Minibinder variants against adenylyl-sulfate kinase

The target was adenylyl-sulfate kinase: MSAAEPADTAETADTVGNTGPGTGRAPATNQENHVTTGATVWLTGLPSAGKTTIAHELAGRLREDGHLVEVLDGDEIREFLTAGLGFSRADRHTNVQRIGFVADLLARNGVKVLVPVIAPYADSREAVRGRHAASGAAYVEVHVATPVEVCSERDVKGLYAKQAAGEISGLTGVDDPYEAPETPDLRIESQDQTVQESAALVHKLLTERGLA

The starting binder was: MTYREAQRADADGLGAAVEQGSFVPLARRAREFKESDPRSPQGRRYQRFARGFRYLAAVFDRQYDAAQ

Predicted complex (target, then binder):
């Protein structure tokens, strides 16, 4: 009887090579603080700003370095933790609080948690920041500051076209508010650079803070 | 019961546990789904969750075991 998928619950840091990370690596960092330290990286921004794509590129880089990484994709989260929530201010706030609660749990367990979620209201984001401060988990806010004009041209999910046709309403940044962060830890102008360059900036910030 | 109705009922229960600020109800709920018939809506939902969020699933198991 194998009770024993002996879970490998003593799962050690992966042996995936920690060599050859990209350009811009700062020399002389303290290795011991990086791999086992959890953190939440929240990427806020408009629909189609590039949040999810940047998050997945960053996840790949962090995994190559041996970090434990979880991406809390808003669409996948809505299938389980926040199913049934709509897009009212109250529902968007509740969605952000539930995701932030889960992110804090993961971060306290040594996971780099990447959260590509719009989170349009400043008070919602500040409540999540406060939760992490109270628990002692590291929290990094990244504003993917792609302008609405660029986002609407990209229109990854077709939501901007649907809103323009009157098929939907309440689209963040068009007919619902987006309260841009005033003091994010990092602001990315994704329209001026590749996804790889954007992910590298976030990775560099994490390295500077001893989190990567 | 439709798939969407099942999703809403489950989310409301998990949402209440999260609002209480305790991981124990979440961990218990996840274990209930994990132990459900894998072909039921709850069992299929757990399978997708565990594939997409393996570290979260592992943390919930640990929280459940610690609460016994």
């Amino acid at each position: 009887m194998s009770a024993a998928e002996p879970a490998d619950t003593a799962e050690t840091a992966d042996t995936v090579g920690n060599t050859g990370p990209g350009t811009g690596r700062a020399p002389a960092t303290n290795q011991e603080n990086h791999v086992t330290t959890g953190a939440t990286v929240w990427l806020t921004g408009l629909p189609s700003a590039g949040k999810t794509t940047i998050a997945h590129e960053l996840a790949g880089r962090l995994r190559e370095d041996g970090h434990l990484v979880e991406v809390l994709d808003g669409d996948e989260i809505r299938e389980f933790l926040t199913a049934g929530l709509g897009f009212s201010r109250a529902d968007r706030h509740t969605n952000v609080q539930r995701i932030g609660f889960v992110a804090d749990l993961l971060a306290r367990n040594g996971v780099k948690v990447l959260v590509p979620v719009i989170a349009p209201y400043a008070d919602s984001r500040e409540a999540v920041r406060g939760r992490h401060a109270a628990s002692g988990a590291a929290y990094v806010e990244v504003h993917v500051a792609t302008p609405v004009e660029v986002c609407s041209e990209r229109d990854v999910k077709g939501l901007y076209a649907k809103q323009a046709a009157g098929e939907i309403s309440g689209l963040t940044g068009v007919d619902d508010p987006y309260e841009a962060p005033e003091t994010p830890d990092l602001r990315i102008e994704s329209q001026d650079q590749t996804v790889q360059e954007s992910a590298a900036l976030v990775h560099k910030l994490l390295t500077e803070r001893g989190l990567a | 019961m439709t798939y969407r109705e099942a999703q809403r009922a489950d989310a409301d229960g998990l949402g209440a546990a999260v609002e209480q600020g305790s991981f124990v109800p979440l961990a218990r709920r996840a274990r209930e789904f994990k132990e459900s018939d894998p072909r039921s809506p709850q069992g299929r939902r757990y399978q997708r969750f565990a594939r997409g969020f393996r570290y979260l699933a592992a943390v919930f198991d640990r929280q459940y075991d610690a609460a016994q």

All structures and binding outcomes here are computational predictions, and none was measured in an assay.

1. In the computational screen, F to P at position 23 with F to L at position 53 was predicted to weaken binding. In the binder, F23 on helix 2 had rested against target F101, L105 and R108, while loop residue F53 covered target E70, L72, E76 and I77. Both replacements were smaller and may have left those surfaces underfilled, but the variant gave no reliable bound model to check.

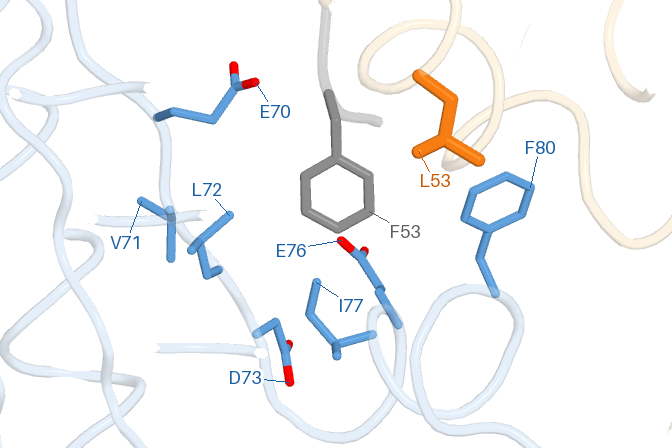
F to L at position 53, overlaid on the parent pose, with the old side chain gray, the new one orange, and target residues including L72, E76 and I77 blue. In every panel, a dashed line is a polar contact in that particular model; the description keeps to bonds found in a majority of the models.

2. For the variant with E to Y at position 19 and Y to R at position 55, predicted affinity declined. Binder E19 had made no lasting contact, whereas Y55 on helix 4 lay against target L68, V69, E70 and V111. The new complex was uncertain, but a charged arginine plausibly suited that largely nonpolar patch less well than a ring.

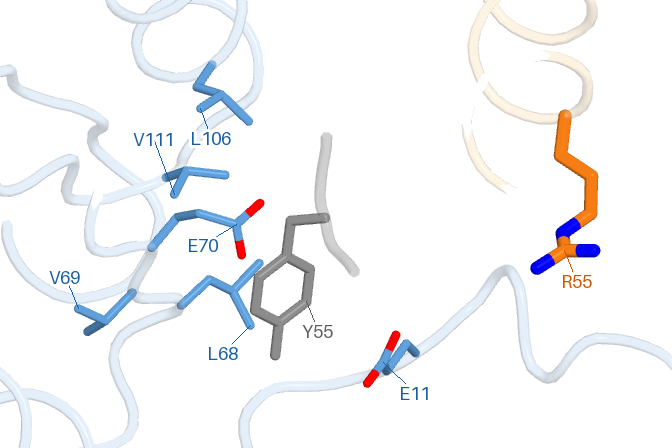
Y to R at position 55, overlaid on the parent pose near target L68, V69, E70 and V111.

3. After G to A at position 15 and F to L at position 53, the binder was expected to bind more loosely. Its G15 had only grazed target R98, and neither new side chain could be placed reliably. Losing the ring at position 53 was the common thread with variant 1, although the added methyl could also have mattered.

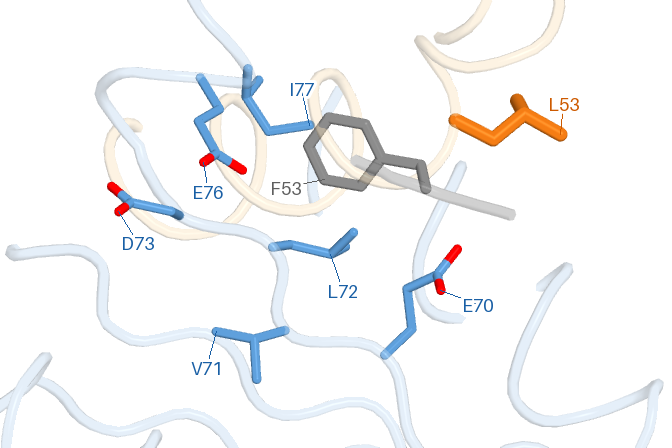
F to L at position 53, overlaid on the parent pose near target E70, L72, E76 and I77.

4. Compared with the parent sequence, F to L at position 53 plus Y to N at position 55 gave a weaker predicted binder. This removed both rings lying along the target's V69 to V71 strand and its flanks. No dependable pose emerged, but a short, polar asparagine would be expected to replace little of tyrosine's packing.

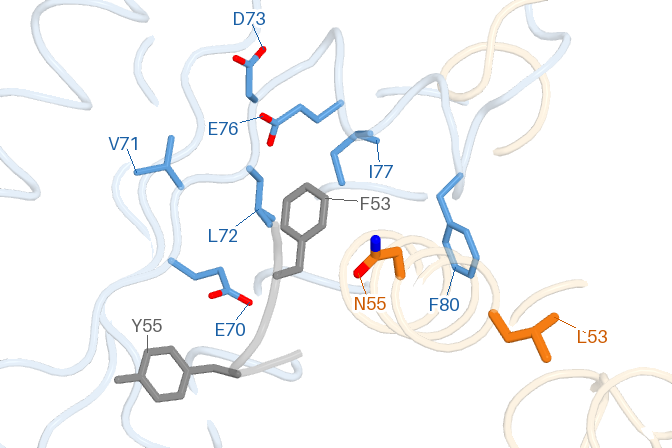
Y to N at position 55 and F to L at position 53, overlaid on the parent pose near target E70, L72 and I77.

5. Changing F to I at position 53 and Y to M at position 55 seemed to hurt predicted binding. Both replacements were hydrophobic, yet the binder no longer settled convincingly on the target. That suggested the surface around target E70 needed the size or flat shape of at least one ring.

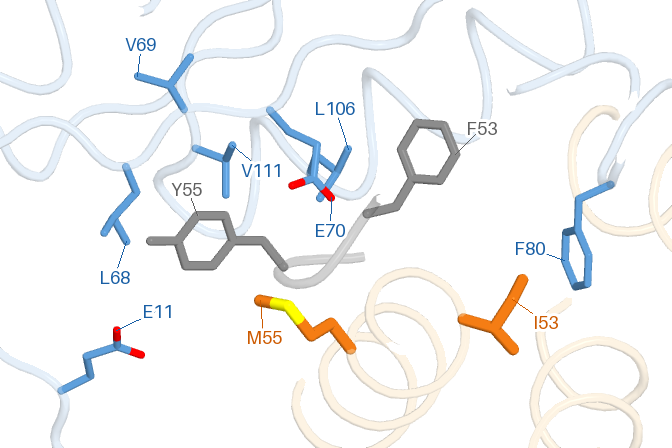
Y to M at position 55 and F to I at position 53, overlaid on the parent pose near target L68, E70 and F80.

6. In complex with the target, F to N at position 49 with R to D at position 62 was modelled as affinity-reducing. Binder F49 on helix 3 had leaned on target F80, and binder R62 had hydrogen-bonded to target N109. Asparagine offers little nonpolar surface, and aspartate lacks arginine's reach and donor groups. With the new contacts unresolved, either edit could have been responsible.

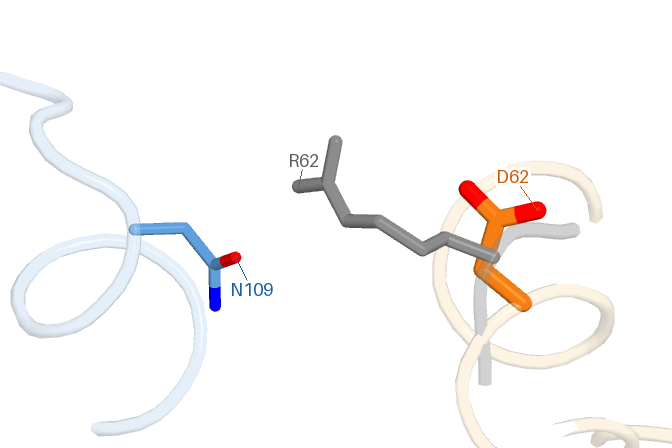
R to D at position 62, overlaid on the parent pose beside target N109.

7. In the screen, F to M at position 49 with Q to D at position 63 was predicted to weaken binding. The bound arrangement was unclear, but flexible methionine may have been a poorer partner for target F80 than a ring. Binder Q63 had only brushed target L105, though aspartate could also have cost helix stability.

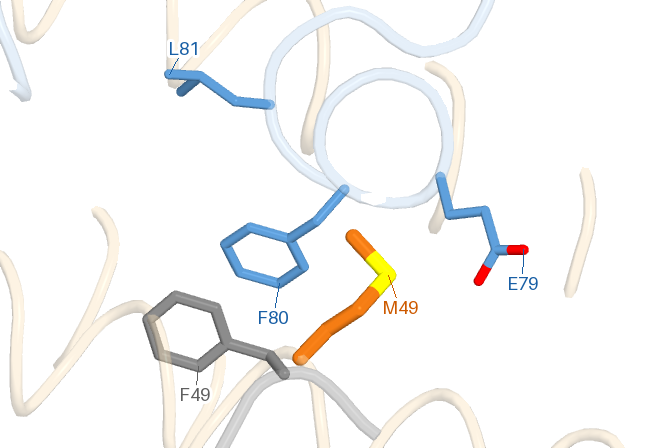
F to M at position 49, overlaid on the parent pose near target E79, F80 and L81.

8. With L to V at position 26 and R to M at position 54, computed affinity fell. Binder L26 had contacted target F101, and binder R54 had skimmed target E11 and E70. Valine is shorter and less suited to helices, and methionine removed a positive charge near two acids. Without a trustworthy pose, both explanations remained guesses.

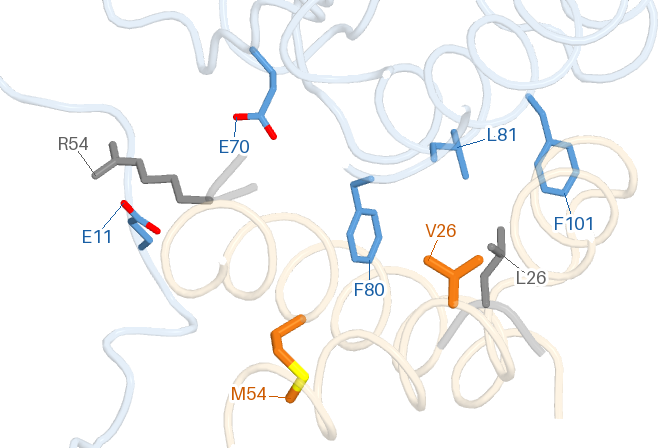
R to M at position 54 and L to V at position 26, overlaid on the parent pose near target E11, E70 and F101.

9. After F to L at position 53 and Y to L at position 55, looser binding was predicted. The parent's contacts from target L68 through I77 gave way to an uncertain pose. As in variant 5, aliphatic side chains apparently could not stand in for the aromatic pair.

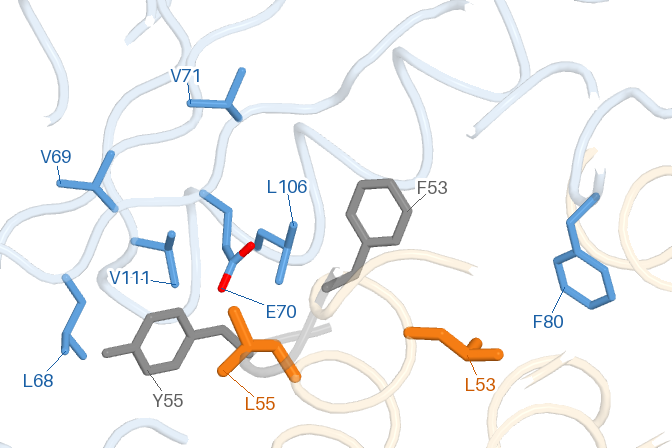
Y to L at position 55 and F to L at position 53, with target L68, V69, E70 and F80.

10. Relative to the parent sequence, F to Y at position 49 with F to N at position 60 was modelled as a weaker binder. Tyrosine kept the ring that had faced target F80 but added a hydroxyl, while asparagine removed the ring that had covered target L105. The second edit was chemically harsher, but no reliable structure was available to separate their effects.

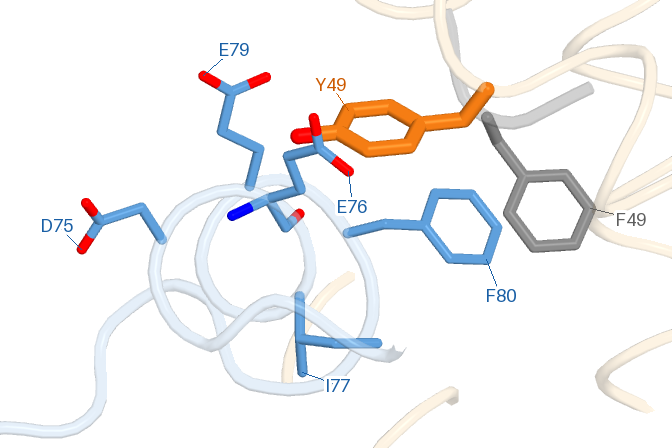
F to Y at position 49, overlaid on the parent pose near target E76, E79 and F80.

11. Pairing F to P at position 23 with F to Y at position 53 appeared to hurt computed affinity. Again the binder could not be placed with confidence. A hydroxyl may have been unwelcome against target L72 and I77, but as in variant 1, the proline confounded that reading.

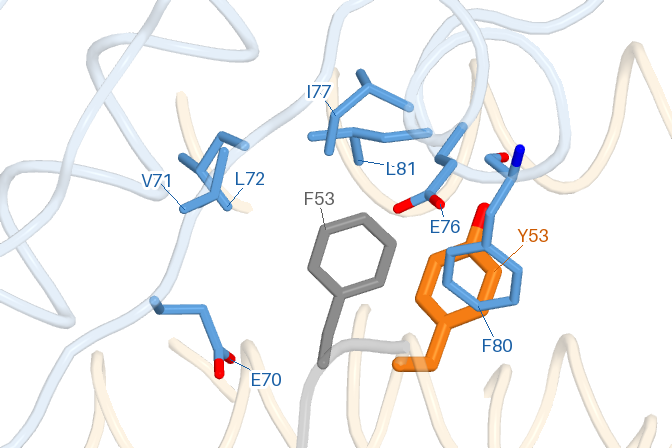
F to Y at position 53, overlaid on the parent pose near target E70, L72, E76 and I77.

12. For the complex, Y to K at position 55 with L to W at position 56 was a predicted affinity-reducing change. Both original residues had hydrogen-bonded to target E70 through their backbones, and binder L56 had nestled against target V102 and L106. The new geometry was undetermined, but lysine may have lost packing, while bulky tryptophan may have pushed those backbone groups out of reach.

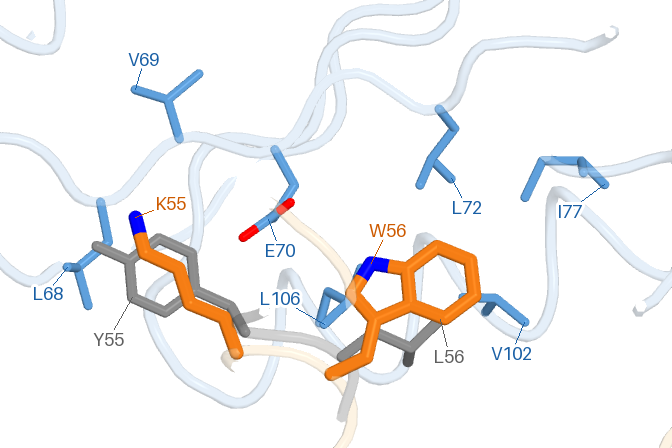
Y to K at position 55 and L to W at position 56, with target L68, E70, V102 and L106.

13. In the screen, F to P at position 23 with R to P at position 54 was predicted to strengthen binding greatly. Of F23's three target partners, binder P23 kept only L105, and binder P54 just grazed target E70. Target F101 also lost binder L26 and picked up binder A17. These contacts hardly explained so large a gain. Proline restricts the backbone and often suits the start of a helix, so P54 may have helped hold its neighbors F53, Y55 and L56 in position. Neither proline was tested alone, but P23 was evidently tolerable here, which shifted suspicion in variants 1 and 11 toward position 53. This variant became the parent sequence.

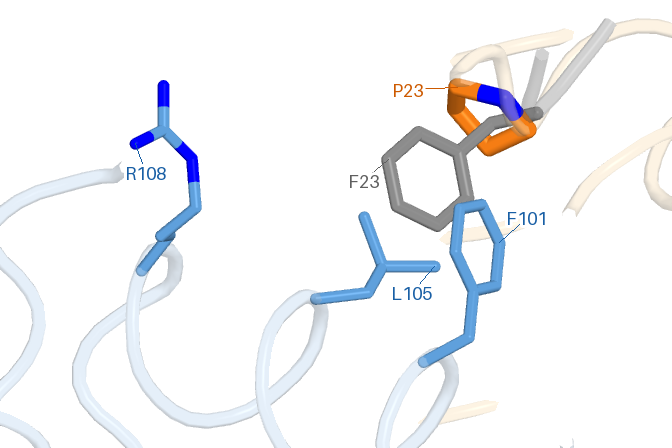
F to P at position 23, with target F101, L105 and R108.

14. For the variant with A to I at position 6 and Q to V at position 63, predicted affinity improved. Neither position held a steady target contact in the parent or the variant, so the interface offered no explanation. An effect within the binder's own fold was possible. Both edits were carried forward.

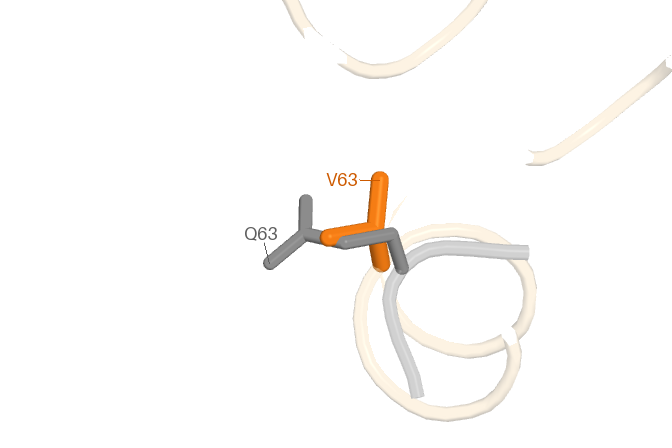
Q to V at position 63, with no target residue near enough to draw.

15. After A to Q at position 11 and F to M at position 53, the binder was expected to bind much more loosely. Binder A11 had no persistent contact in this parent, and Q11 merely brushed target A83 and R98. Binder M53 still reached target E70, L72 and I77 but lost E76. The pose moved, bringing binder F33 against target F80. This again suggested that phenylalanine filled its site best, although the glutamine may have contributed. Neither edit was kept.

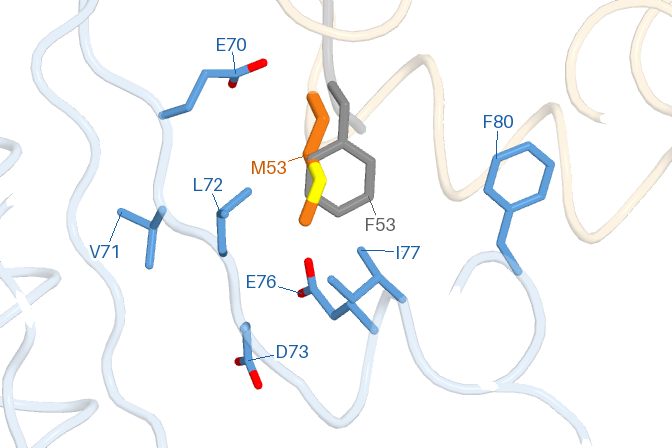
F to M at position 53, with target E70, L72, E76 and I77.

16. Against the parent sequence, D to M at position 10 with L to V at position 14 gave a far stronger predicted binder. On helix 1, D10 had made no stable contact, whereas M10 reached target F80. Binder V14 retained leucine's contacts with target L81 and R98, and the binder repositioned. Replacing an acid with a nonpolar chain probably suited this hydrophobic patch, and the smaller valine may have allowed the shift. The pair entered the parent sequence together.

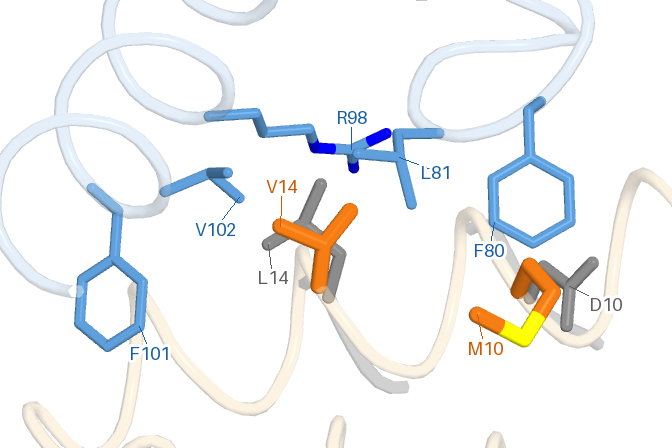
L to V at position 14 and D to M at position 10, with target F80, L81 and R98.

17. Changing F to I at position 49 and R to Y at position 62 seemed to hurt predicted binding badly. The parent had used these positions to pack against target F80 and hydrogen-bond to target N109, and the variant had no well-defined placement. Branched isoleucine may have fitted poorly where a flat ring had been, or rigid tyrosine may have missed arginine's hydrogen bond. As in variant 6, the effects were inseparable, and the parent sequence stayed.

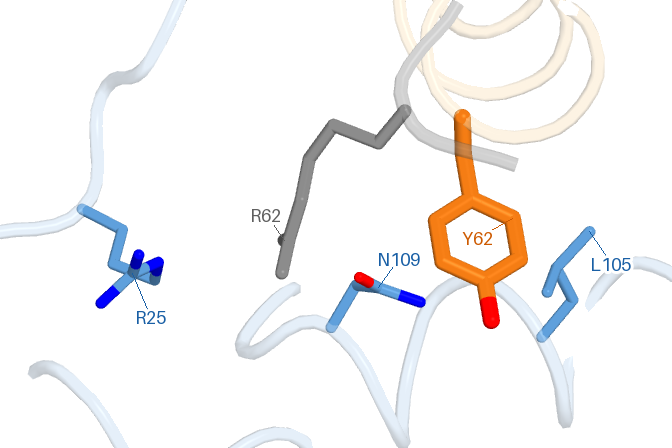
R to Y at position 62, overlaid on the parent pose near target R25, L105 and N109.

18. In the complex, V to I at position 18 with R to F at position 45 was modelled as affinity-enhancing. Binder I18 kept valine's contacts with target R98 and F101 but dropped Q97. Binder F45 lay against target F80 as arginine had, while binder R48 gained packing with target F80 and binder F49 with target L81. Another ring may have consolidated this nonpolar cluster, though the larger isoleucine could share the credit. Both edits were kept.

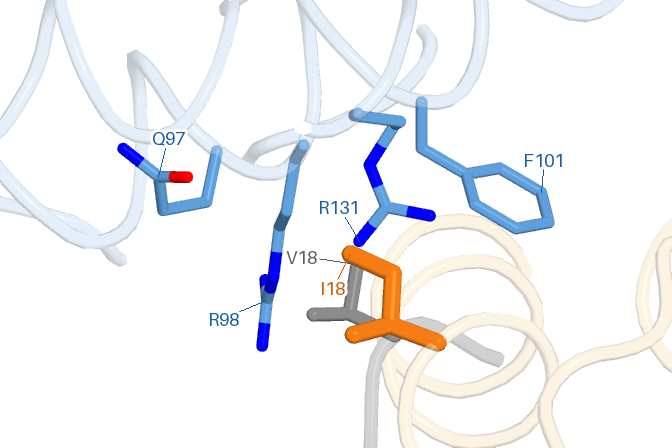
V to I at position 18, with target Q97, R98, F101 and R131.

Variant 18 was the best overall, with a confidently modelled interface and far better predicted binding than the start. It carried I6, M10, V14, I18, P23, F45, P54 and V63, and its sequence was: MTYREIQRAMADGVGAAIEQGSPVPLARRAREFKESDPRSPQGRFYQRFARGFPYLAAVFDRVYDAAQ

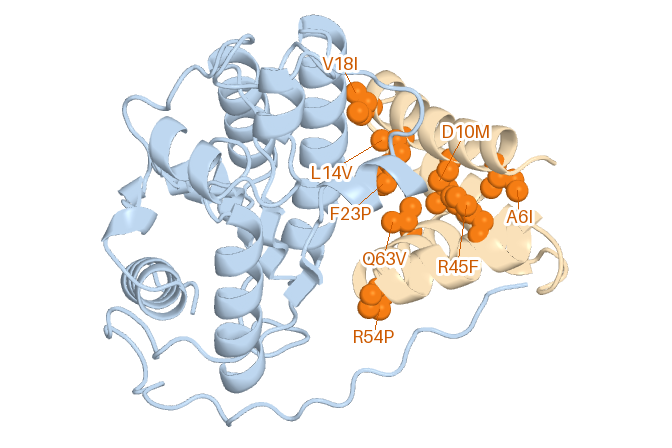
The final complex, with the target pale blue, the binder pale orange, and side chains that differ from the start as orange spheres.

Overall, the predictions favored a largely hydrophobic binder face with its aromatic anchors intact, although edits always came in pairs, so preferences at single positions are inferences. The best-supported anchors were binder F53 against target L72, E76 and I77, binder Y55 against target L68, V69 and V111, and binder F49 against target F80 and L81. The favored design also kept L56, V59 and F60 along target V102, L105 and L106. Its polar links included backbone hydrogen bonds from positions 55 and 56 to target E70, a hydrogen bond from R62 to target N109, and a salt bridge from R48 to target E79, which also hydrogen-bonded with binder Y3 and Q7.

Around that core, the models favored nonpolar side chains at binder positions 10, 14 and 18 facing target L81, R98 and F101, a phenylalanine at 45 beside target F80, and the proline pair at 23 and 54. They disfavored every variant that replaced binder F49, F53 or Y55, even conservatively, and on thinner evidence they argued against extra bulk at 56, a small polar residue at 60, or giving up the arginine at 62.